# Exploring a nanobody interface with the UPF0147 protein ENI52_05330

The target is the UPF0147 protein ENI52_05330 from Thermoplasmata, or possibly one domain of it: MKDEDLKKVFKMLDELSNDISVPRNIRRKAEEAKNILTGKEEPIDVRIASIISMFEELLSDPNIPTHGRTAIYYIISSLDSLTTS

The starting binder is a nanobody (VHH): QVQLQESGGGLVQAGGSLRLSCAASGYTGTFDSMGWYRQAPGKEREFVAAIDYDGRTLYADSVKGRFTISRDNAKNTVYLQMNSLKPEDTAVYYCAAIPDGRDNEMYWGQGTQVTVSS

Structure prediction before any mutation:
Amino acid sequence: MKDEDLKKVFKMLDELSNDISVPRNIRRKAEEAKNILTGKEEPIDVRIASIISMFEELLSDPNIPTHGRTAIYYIISSLDSLTTS
Amino acid sequence: QVQLQESGGGLVQAGGSLRLSCAASGYTGTFDSMGWYRQAPGKEREFVAAIDYDGRTLYADSVKGRFTISRDNAKNTVYLQMNSLKPEDTAVYYCAAIPDGRDNEMYWGQGTQVTVSS
Repeated sequence: MKDEDLKKVFKMLDELSNDISVPRNIRRKAEEAKNILTGKEEPIDVRIASIISMFEELLSDPNIPTHGRTAIYYIISSLDSLTTS
Repeated sequence: QVQLQESGGGLVQAGGSLRLSCAASGYTGTFDSMGWYRQAPGKEREFVAAIDYDGRTLYADSVKGRFTISRDNAKNTVYLQMNSLKPEDTAVYYCAAIPDGRDNEMYWGQGTQVTVSS
């Protein structure tokens, strides 16, 4: 796993956690995801899977505006690419 | 019972200006943020601008420098000053609000038409 790929994902999460155009639970989940990603309590692939699962749950919320939904999809895709190796 | 009502839309020539207003009623708490989205025919609704209670703003790249968002917290009202309008700005503009007390809610207005002729 390359440090640049992890930094890109972290930046996407940071931007989402500060995006005042999306509901507060999405911002909080993005902040939580940042903490999970940098934590050391579980192997990295388990932590990535947990974040993906969390964000997939958020996609069921019909209140997410389109650009927020797109950001979530891109984050999931980026995280998924990290676990394919 | 929360209602968002937009006003100020209309027909304008390219290069002109419009000011949209959106008043919220039926909510006794505060809104964490308020903002504007737009939807052109055949396109998905896209973010335009948002402003939080403390006055921090966020703009889509396509409107930066041309549009200015502001809010009146006492009136639960958000405004969008749209300058240097382009035909590409033609859309239905929707007001949106995110309540402070409910984490997963986002309220929407009915929309106001903005048409920019060339």

The site spans two stretches of the target. The first runs from Asn18 through a loop, Asp19 to Pro23, into a helix carrying Arg24, Asn25, Arg27 and Arg28. The second is mostly loop, from Asp61 to His67. Numbering is sequential along each chain, with no antibody scheme.

Every structure and binding effect here is computed by a prediction model, not measured. Each mutant is built on and compared with the reference, the best design so far, which is initially the starting nanobody.

## N104Y

Predicted binding is weaker with N104Y. In the reference, the backbone of CDR3's Asn104 hydrogen-bonds to the target's Asn63. Tyrosine could in principle keep that bond, so its bulk may be the trouble, but the mutant cannot be placed reliably enough to tell.

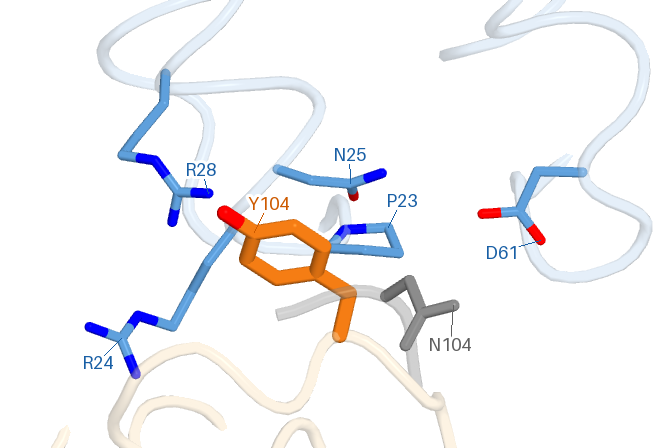
N104Y laid onto the reference pose near target Asn25 and Asp61, with the old side chain gray, the new one orange and target residues blue. Throughout, dashed lines are the polar contacts of just the one model drawn; the text counts only contacts that most of the models share.

## D32E + D103S + N104S

Together, D32E + D103S + N104S weaken predicted binding. The binder's Asp32, in CDR1, forms a salt bridge with target Arg27, and its Asp103 forms one with Arg28. Glutamate keeps the first charge but moves it outward, while the serines remove the second and shorten residue 104. The pose becomes uncertain, and no single replacement can be blamed.

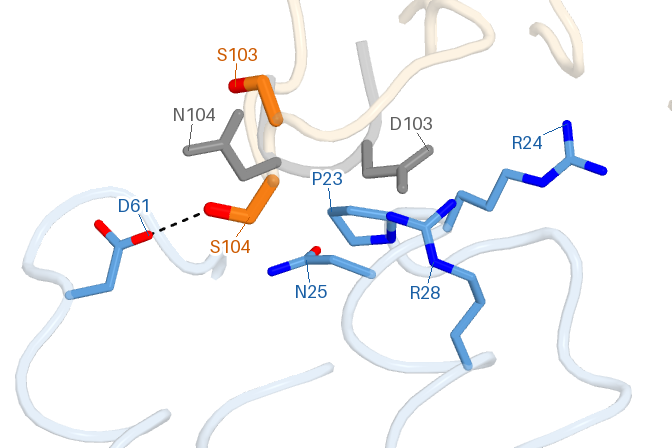
D103S and N104S near target Arg24, Asn25, Arg28 and Asp61.

## T30I

T30I gives stronger predicted binding and becomes the reference. Neither threonine nor isoleucine at this CDR1 position has a lasting contact with the target, so the effect is presumably indirect.

The contacts that change belong to CDR3. Ile98 now reaches target Ser21 and Asn104 hydrogen-bonds to Asn25. Meanwhile, Asp103 loses its backbone bond to Asn25 and its salt bridge to Arg28, and the binder's Arg102 ends up near that same arginine.

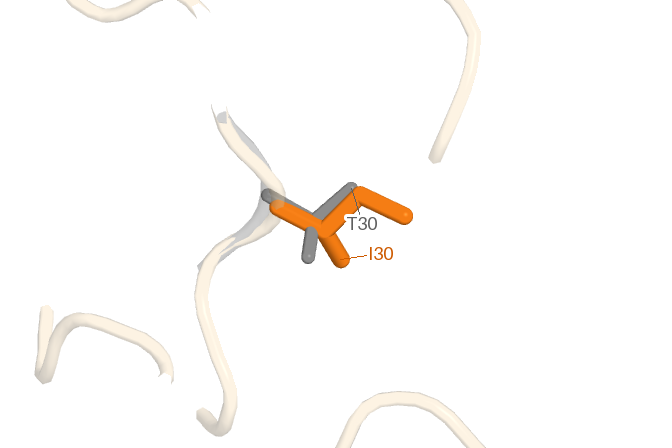
T30I, with no target residue close enough to be drawn.

## D52I + I98S

Predicted binding is much weaker for D52I + I98S. In the reference, CDR2's Asp52 rests against target Ile20, and CDR3's Ile98 covers Ser21, Val22 and Pro23. Serine offers that largely nonpolar patch little carbon surface, and a branched isoleucine might crowd Ile20. Either could explain why no dependable pose emerges.

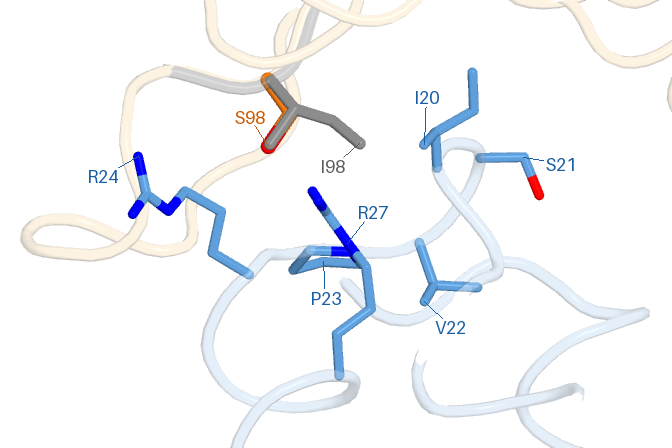
I98S laid onto the reference pose beside target Ser21, Val22 and Pro23.

## R102D

R102D leaves predicted binding about the same and is not kept. The binder's Arg102 sits near target Arg28, so reversing its charge might be expected to turn repulsion into attraction. The aspartate, however, only grazes Arg24, Asn25 and Arg28, and forms no salt bridge.

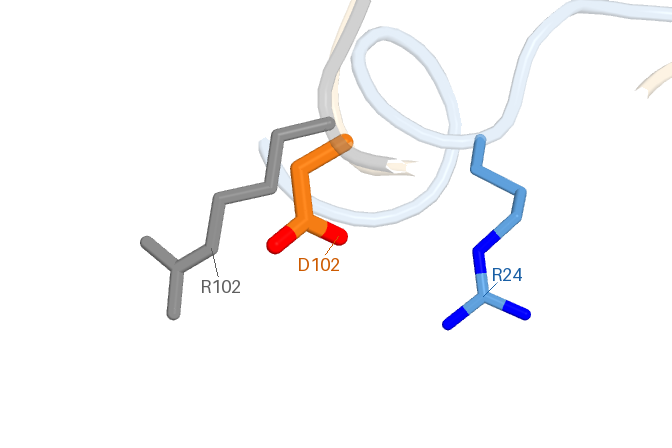
R102D with target Arg24.

## L58K

With L58K, predicted binding is essentially unchanged, and the reference stays. Leu58 in CDR2 lies against target Ile20. Lysine preserves that contact, as its long carbon chain allows, and adds a salt bridge to Asp19. An exposed charge pair must compete with water, which may be why it earns nothing here.

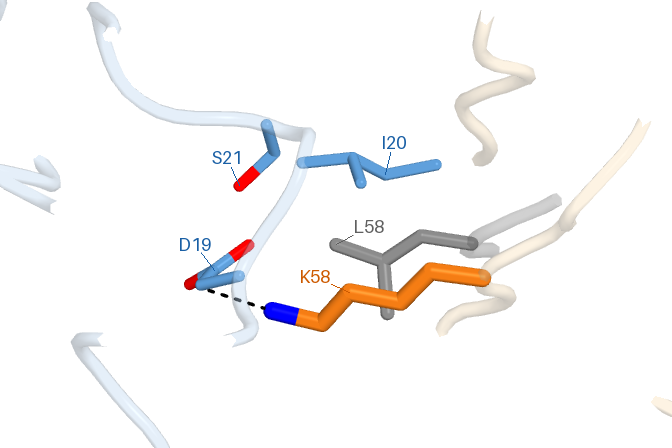
L58K beside target Asp19, Ile20 and Ser21.

## E105K

E105K makes no real difference to predicted binding and is set aside. CDR3's Glu105 only brushes target Pro23 and Asn63, and lysine brushes just Pro23. Elsewhere, framework Tyr37 gains a hydrogen bond to target His67, while the binder's Asn104 trades close contact with Asn25 and Asp61 for Pro23 and Ile64. These shifts seem to cancel.

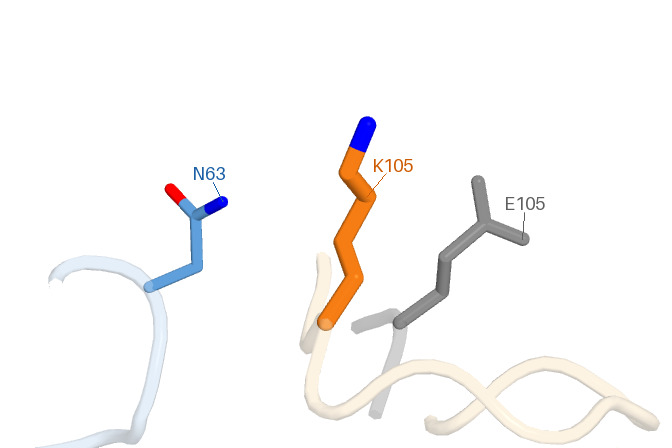
E105K near target Asn63.

## G101P

Predicted binding becomes far weaker with G101P, and the model cannot settle on a pose. Gly101 makes only glancing contact with target Arg24, so there is little direct interaction to lose. Glycine permits backbone angles that proline forbids, which suggests that the replacement distorts CDR3.

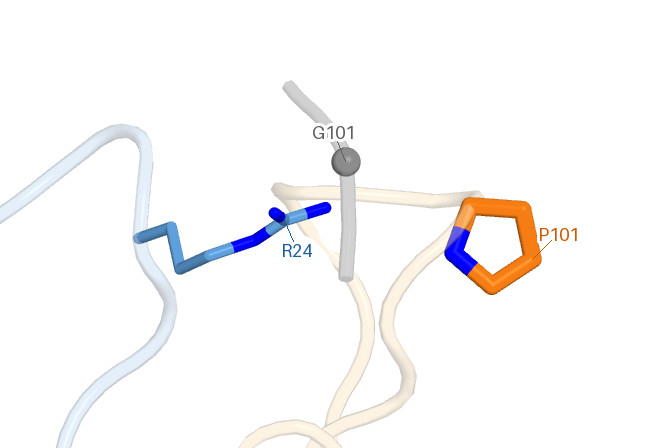
G101P near target Arg24.

## I98P + N104S

The mutant I98P + N104S shows much weaker predicted binding, without a trustworthy pose. It alters both the binder's Ile98, over target Ser21 to Pro23, and its Asn104, which in this reference hydrogen-bonds to Asn25 and Asp61. Proline constrains the backbone, and serine may be too short to span those polar partners. Their separate costs are unknown.

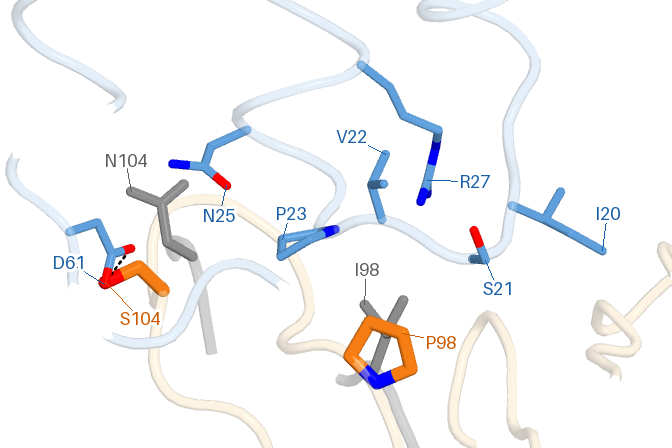
I98P and N104S with target Ser21, Val22, Pro23, Asn25 and Asp61.

## R102L

Predicted binding holds level with R102L, which is not carried forward. Leucine removes the positive charge near target Arg28 and only skims Asn25, while the binder's Asn104 picks up contact with Pro23. With positive, negative and nonpolar side chains all faring alike, position 102 appears to contribute little.

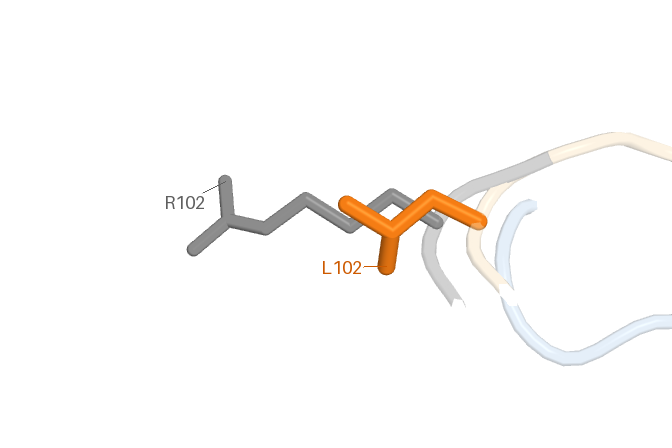
R102L, with no target residue near enough to appear.

## I51M + D100Y

For I51M + D100Y, predicted binding is weaker. CDR2's residue 51 stays at the fringe of target Ile20 either way. In CDR3, Asp100 has a salt bridge to target Arg24, whereas tyrosine lies against that arginine and bonds to it through the backbone.

The binder's Asp32 also loses its salt bridge to Arg24, and Ile98 loses touch with Ser21. Asp103 recovers backbone bonds to Arg24 and Asn25 and its bridge to Arg28, apparently without making up the difference. Stripping Arg24 of its acidic partners is a plausible cause, though neither replacement is tested alone.

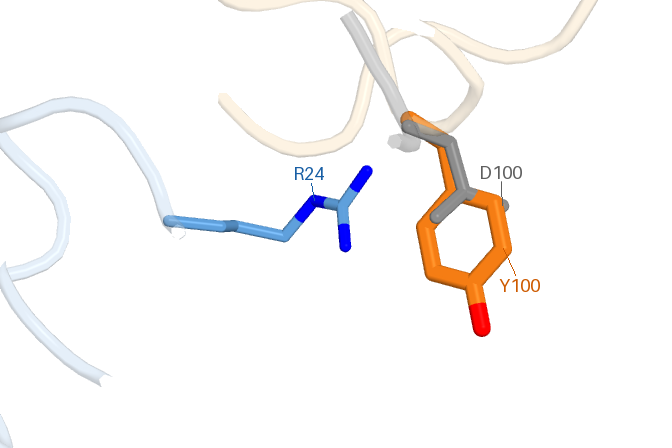
D100Y beside target Arg24.

## S33T + R56L

S33T + R56L makes predicted binding far weaker and leaves the pose unresolved. Both original residues hydrogen-bond to the target's backbone, CDR1's Ser33 at Ile20 and CDR2's Arg56 at Asn18. Leucine's side chain cannot make such a bond. Threonine keeps a hydroxyl, but its extra methyl may not fit, so either replacement could be responsible.

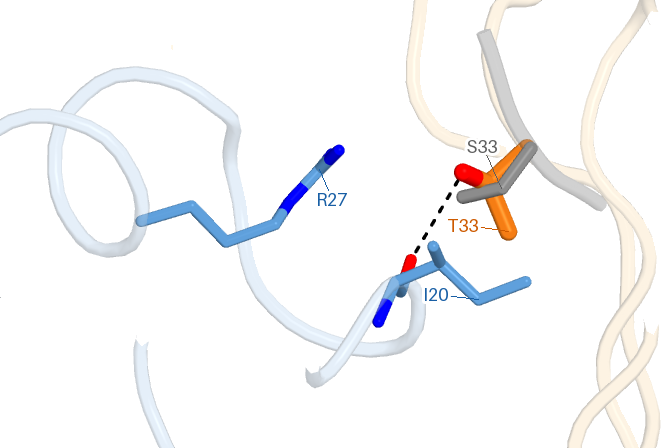
S33T near target Ile20 and Arg27.

## D52P

Much weaker predicted binding follows from D52P alone. The binder's Asp52 lies against target Ile20, which might seem to invite a nonpolar residue. Proline, though, also removes a backbone NH and restricts the chain, possibly deforming CDR2. No reliable pose is available to confirm this.

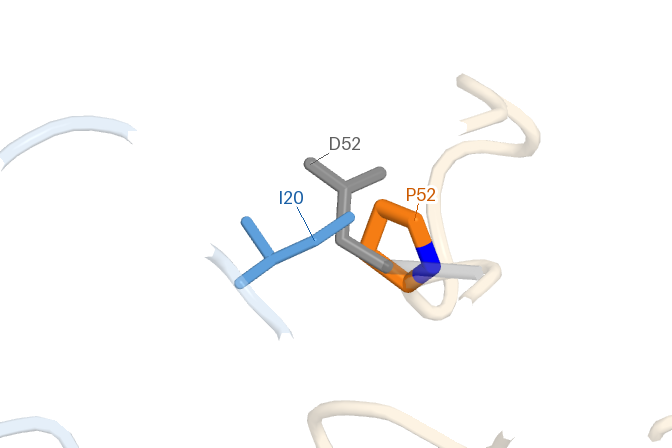
D52P beside target Ile20.

## L58K + D103S + E105K

Predicted binding is stronger with L58K + D103S + E105K, and this mutant becomes the reference. Lys58 again bridges to target Asp19 while staying against Ile20. Residue 103 remains peripheral as serine, and Lys105 makes firmer contact with target Asn63 than glutamate does.

More of the binder now meets the target's second stretch: Tyr37 hydrogen-bonds to His67, Met106 leans on it too, and Asn104 reaches Ile64. The binder's Ala50 loses contact with Ser21. Since each lysine is neutral alone, the gain could come from D103S or from the combination.

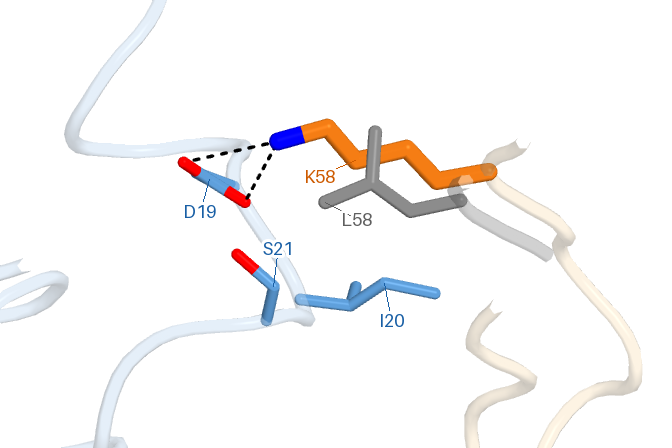
L58K with target Asp19, Ile20 and Ser21.

## S33I

S33I weakens predicted binding sharply. Isoleucine makes nonpolar contact with target Ile20 but gives up serine's hydrogen bond to that residue's backbone. The binder's Asp52 and Ile98 also lose touch with Ile20 and Ser21 respectively, and its Arg56 ends up near the like-charged target Arg27. As with the threonine-containing mutant, the result suggests that a branched side chain is too large here.

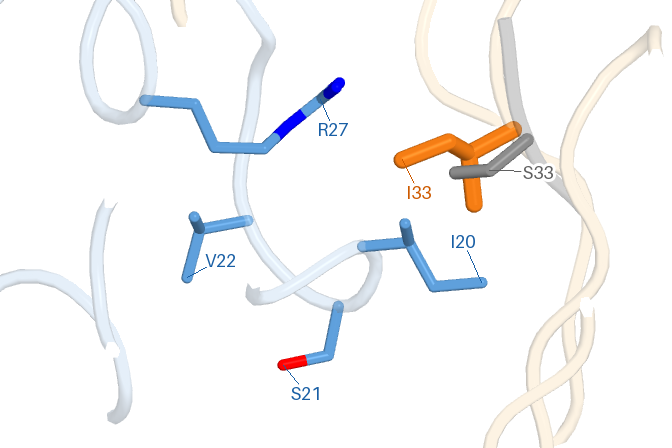
S33I among target Ile20, Ser21, Val22 and Arg27.

## D52S + P99G

D52S + P99G yields stronger predicted binding and takes over as the reference. Ser52 keeps the contact with target Ile20 without placing a charge against it. In CDR3, Pro99 has no consistent target contact, while glycine just reaches Arg24 and may let the loop relax.

The binder's Lys58 gains a hydrogen bond to target Ser21. Asp100 swaps its salt bridge with Arg24 for a backbone hydrogen bond, so that bridge is dispensable here, where Asp32 still pairs with the arginine. The credit cannot be divided between the two replacements.

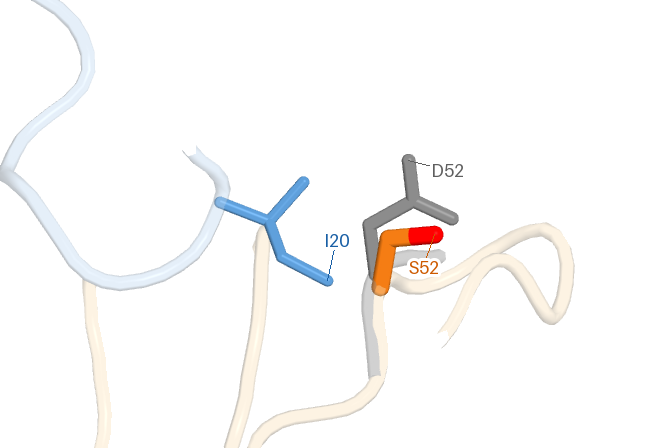
D52S beside target Ile20.

## D32N + S52Y + I98S

Predicted binding is far weaker for D32N + S52Y + I98S, and the nanobody docks differently. Residue 32 loses its charge and its salt bridges to target Arg24 and Arg27. Residue 98 leaves the patch from Ser21 to Pro23, and both now lie against Asn18, to which Ser98 hydrogen-bonds. Tyr52 leaves Ile20 and hydrogen-bonds to Asp19 and Ser21. These new polar contacts seem a poor substitute for the original ones.

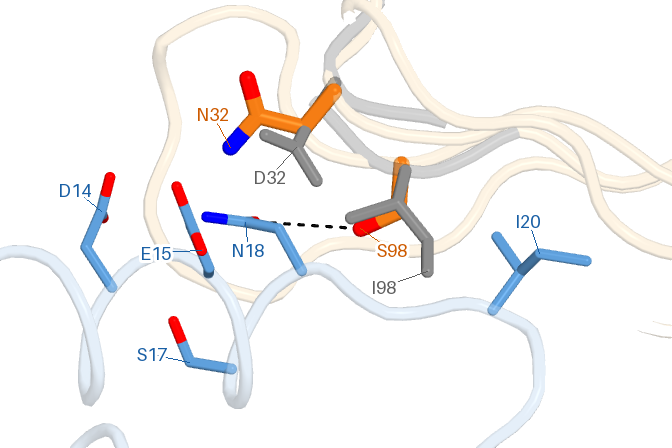
I98S and D32N near target Ser17, Asn18 and Ile20, with the old binder laid onto the new pose.

## The resulting nanobody

The best design carries T30I + D52S + L58K + P99G + D103S + E105K: QVQLQESGGGLVQAGGSLRLSCAASGYTGIFDSMGWYRQAPGKEREFVAAISYDGRTKYADSVKGRFTISRDNAKNTVYLQMNSLKPEDTAVYYCAAIGDGRSNKMYWGQGTQVTVSS

Its predicted binding is much stronger than the starting nanobody's, though confidence in the modelled interface is only moderate.

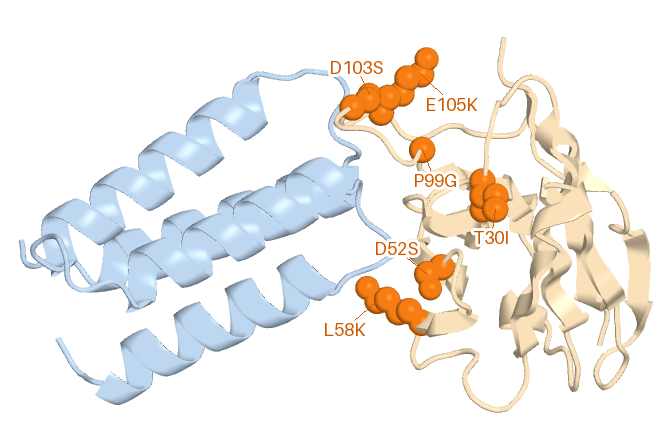
The whole final complex, with the target pale blue, the binder pale orange and side chains that differ from the start as orange spheres.

## What this target wants from a binder

The predictions favor a close fit around the target's loop from Asp19 to Pro23. That means a small serine at binder position 33 to bond with Ile20's backbone, small Ala50 and Ser52 against Ile20, and nonpolar Ile98 over Ser21 to Pro23. Lys58 suits Asp19, although it brings no gain alone.

Around that core, the favored design keeps acidic Asp32 for target Arg24 and Arg27, and polar Asn104 for Asn25 and Asp61. The binder's Tyr37 and Met106 cover His67, with Met106 also meeting Pro23 and Pro65. Ile30 helps without touching the target, while position 102 tolerates varied chemistry.

The clearest things to avoid are proline at binder positions 52 and 101, isoleucine at 33 and tyrosine at 104. Every mutant that replaces Asp32 or Ile98 also has weaker predicted binding, though always alongside other replacements, so keeping both is the cautious choice.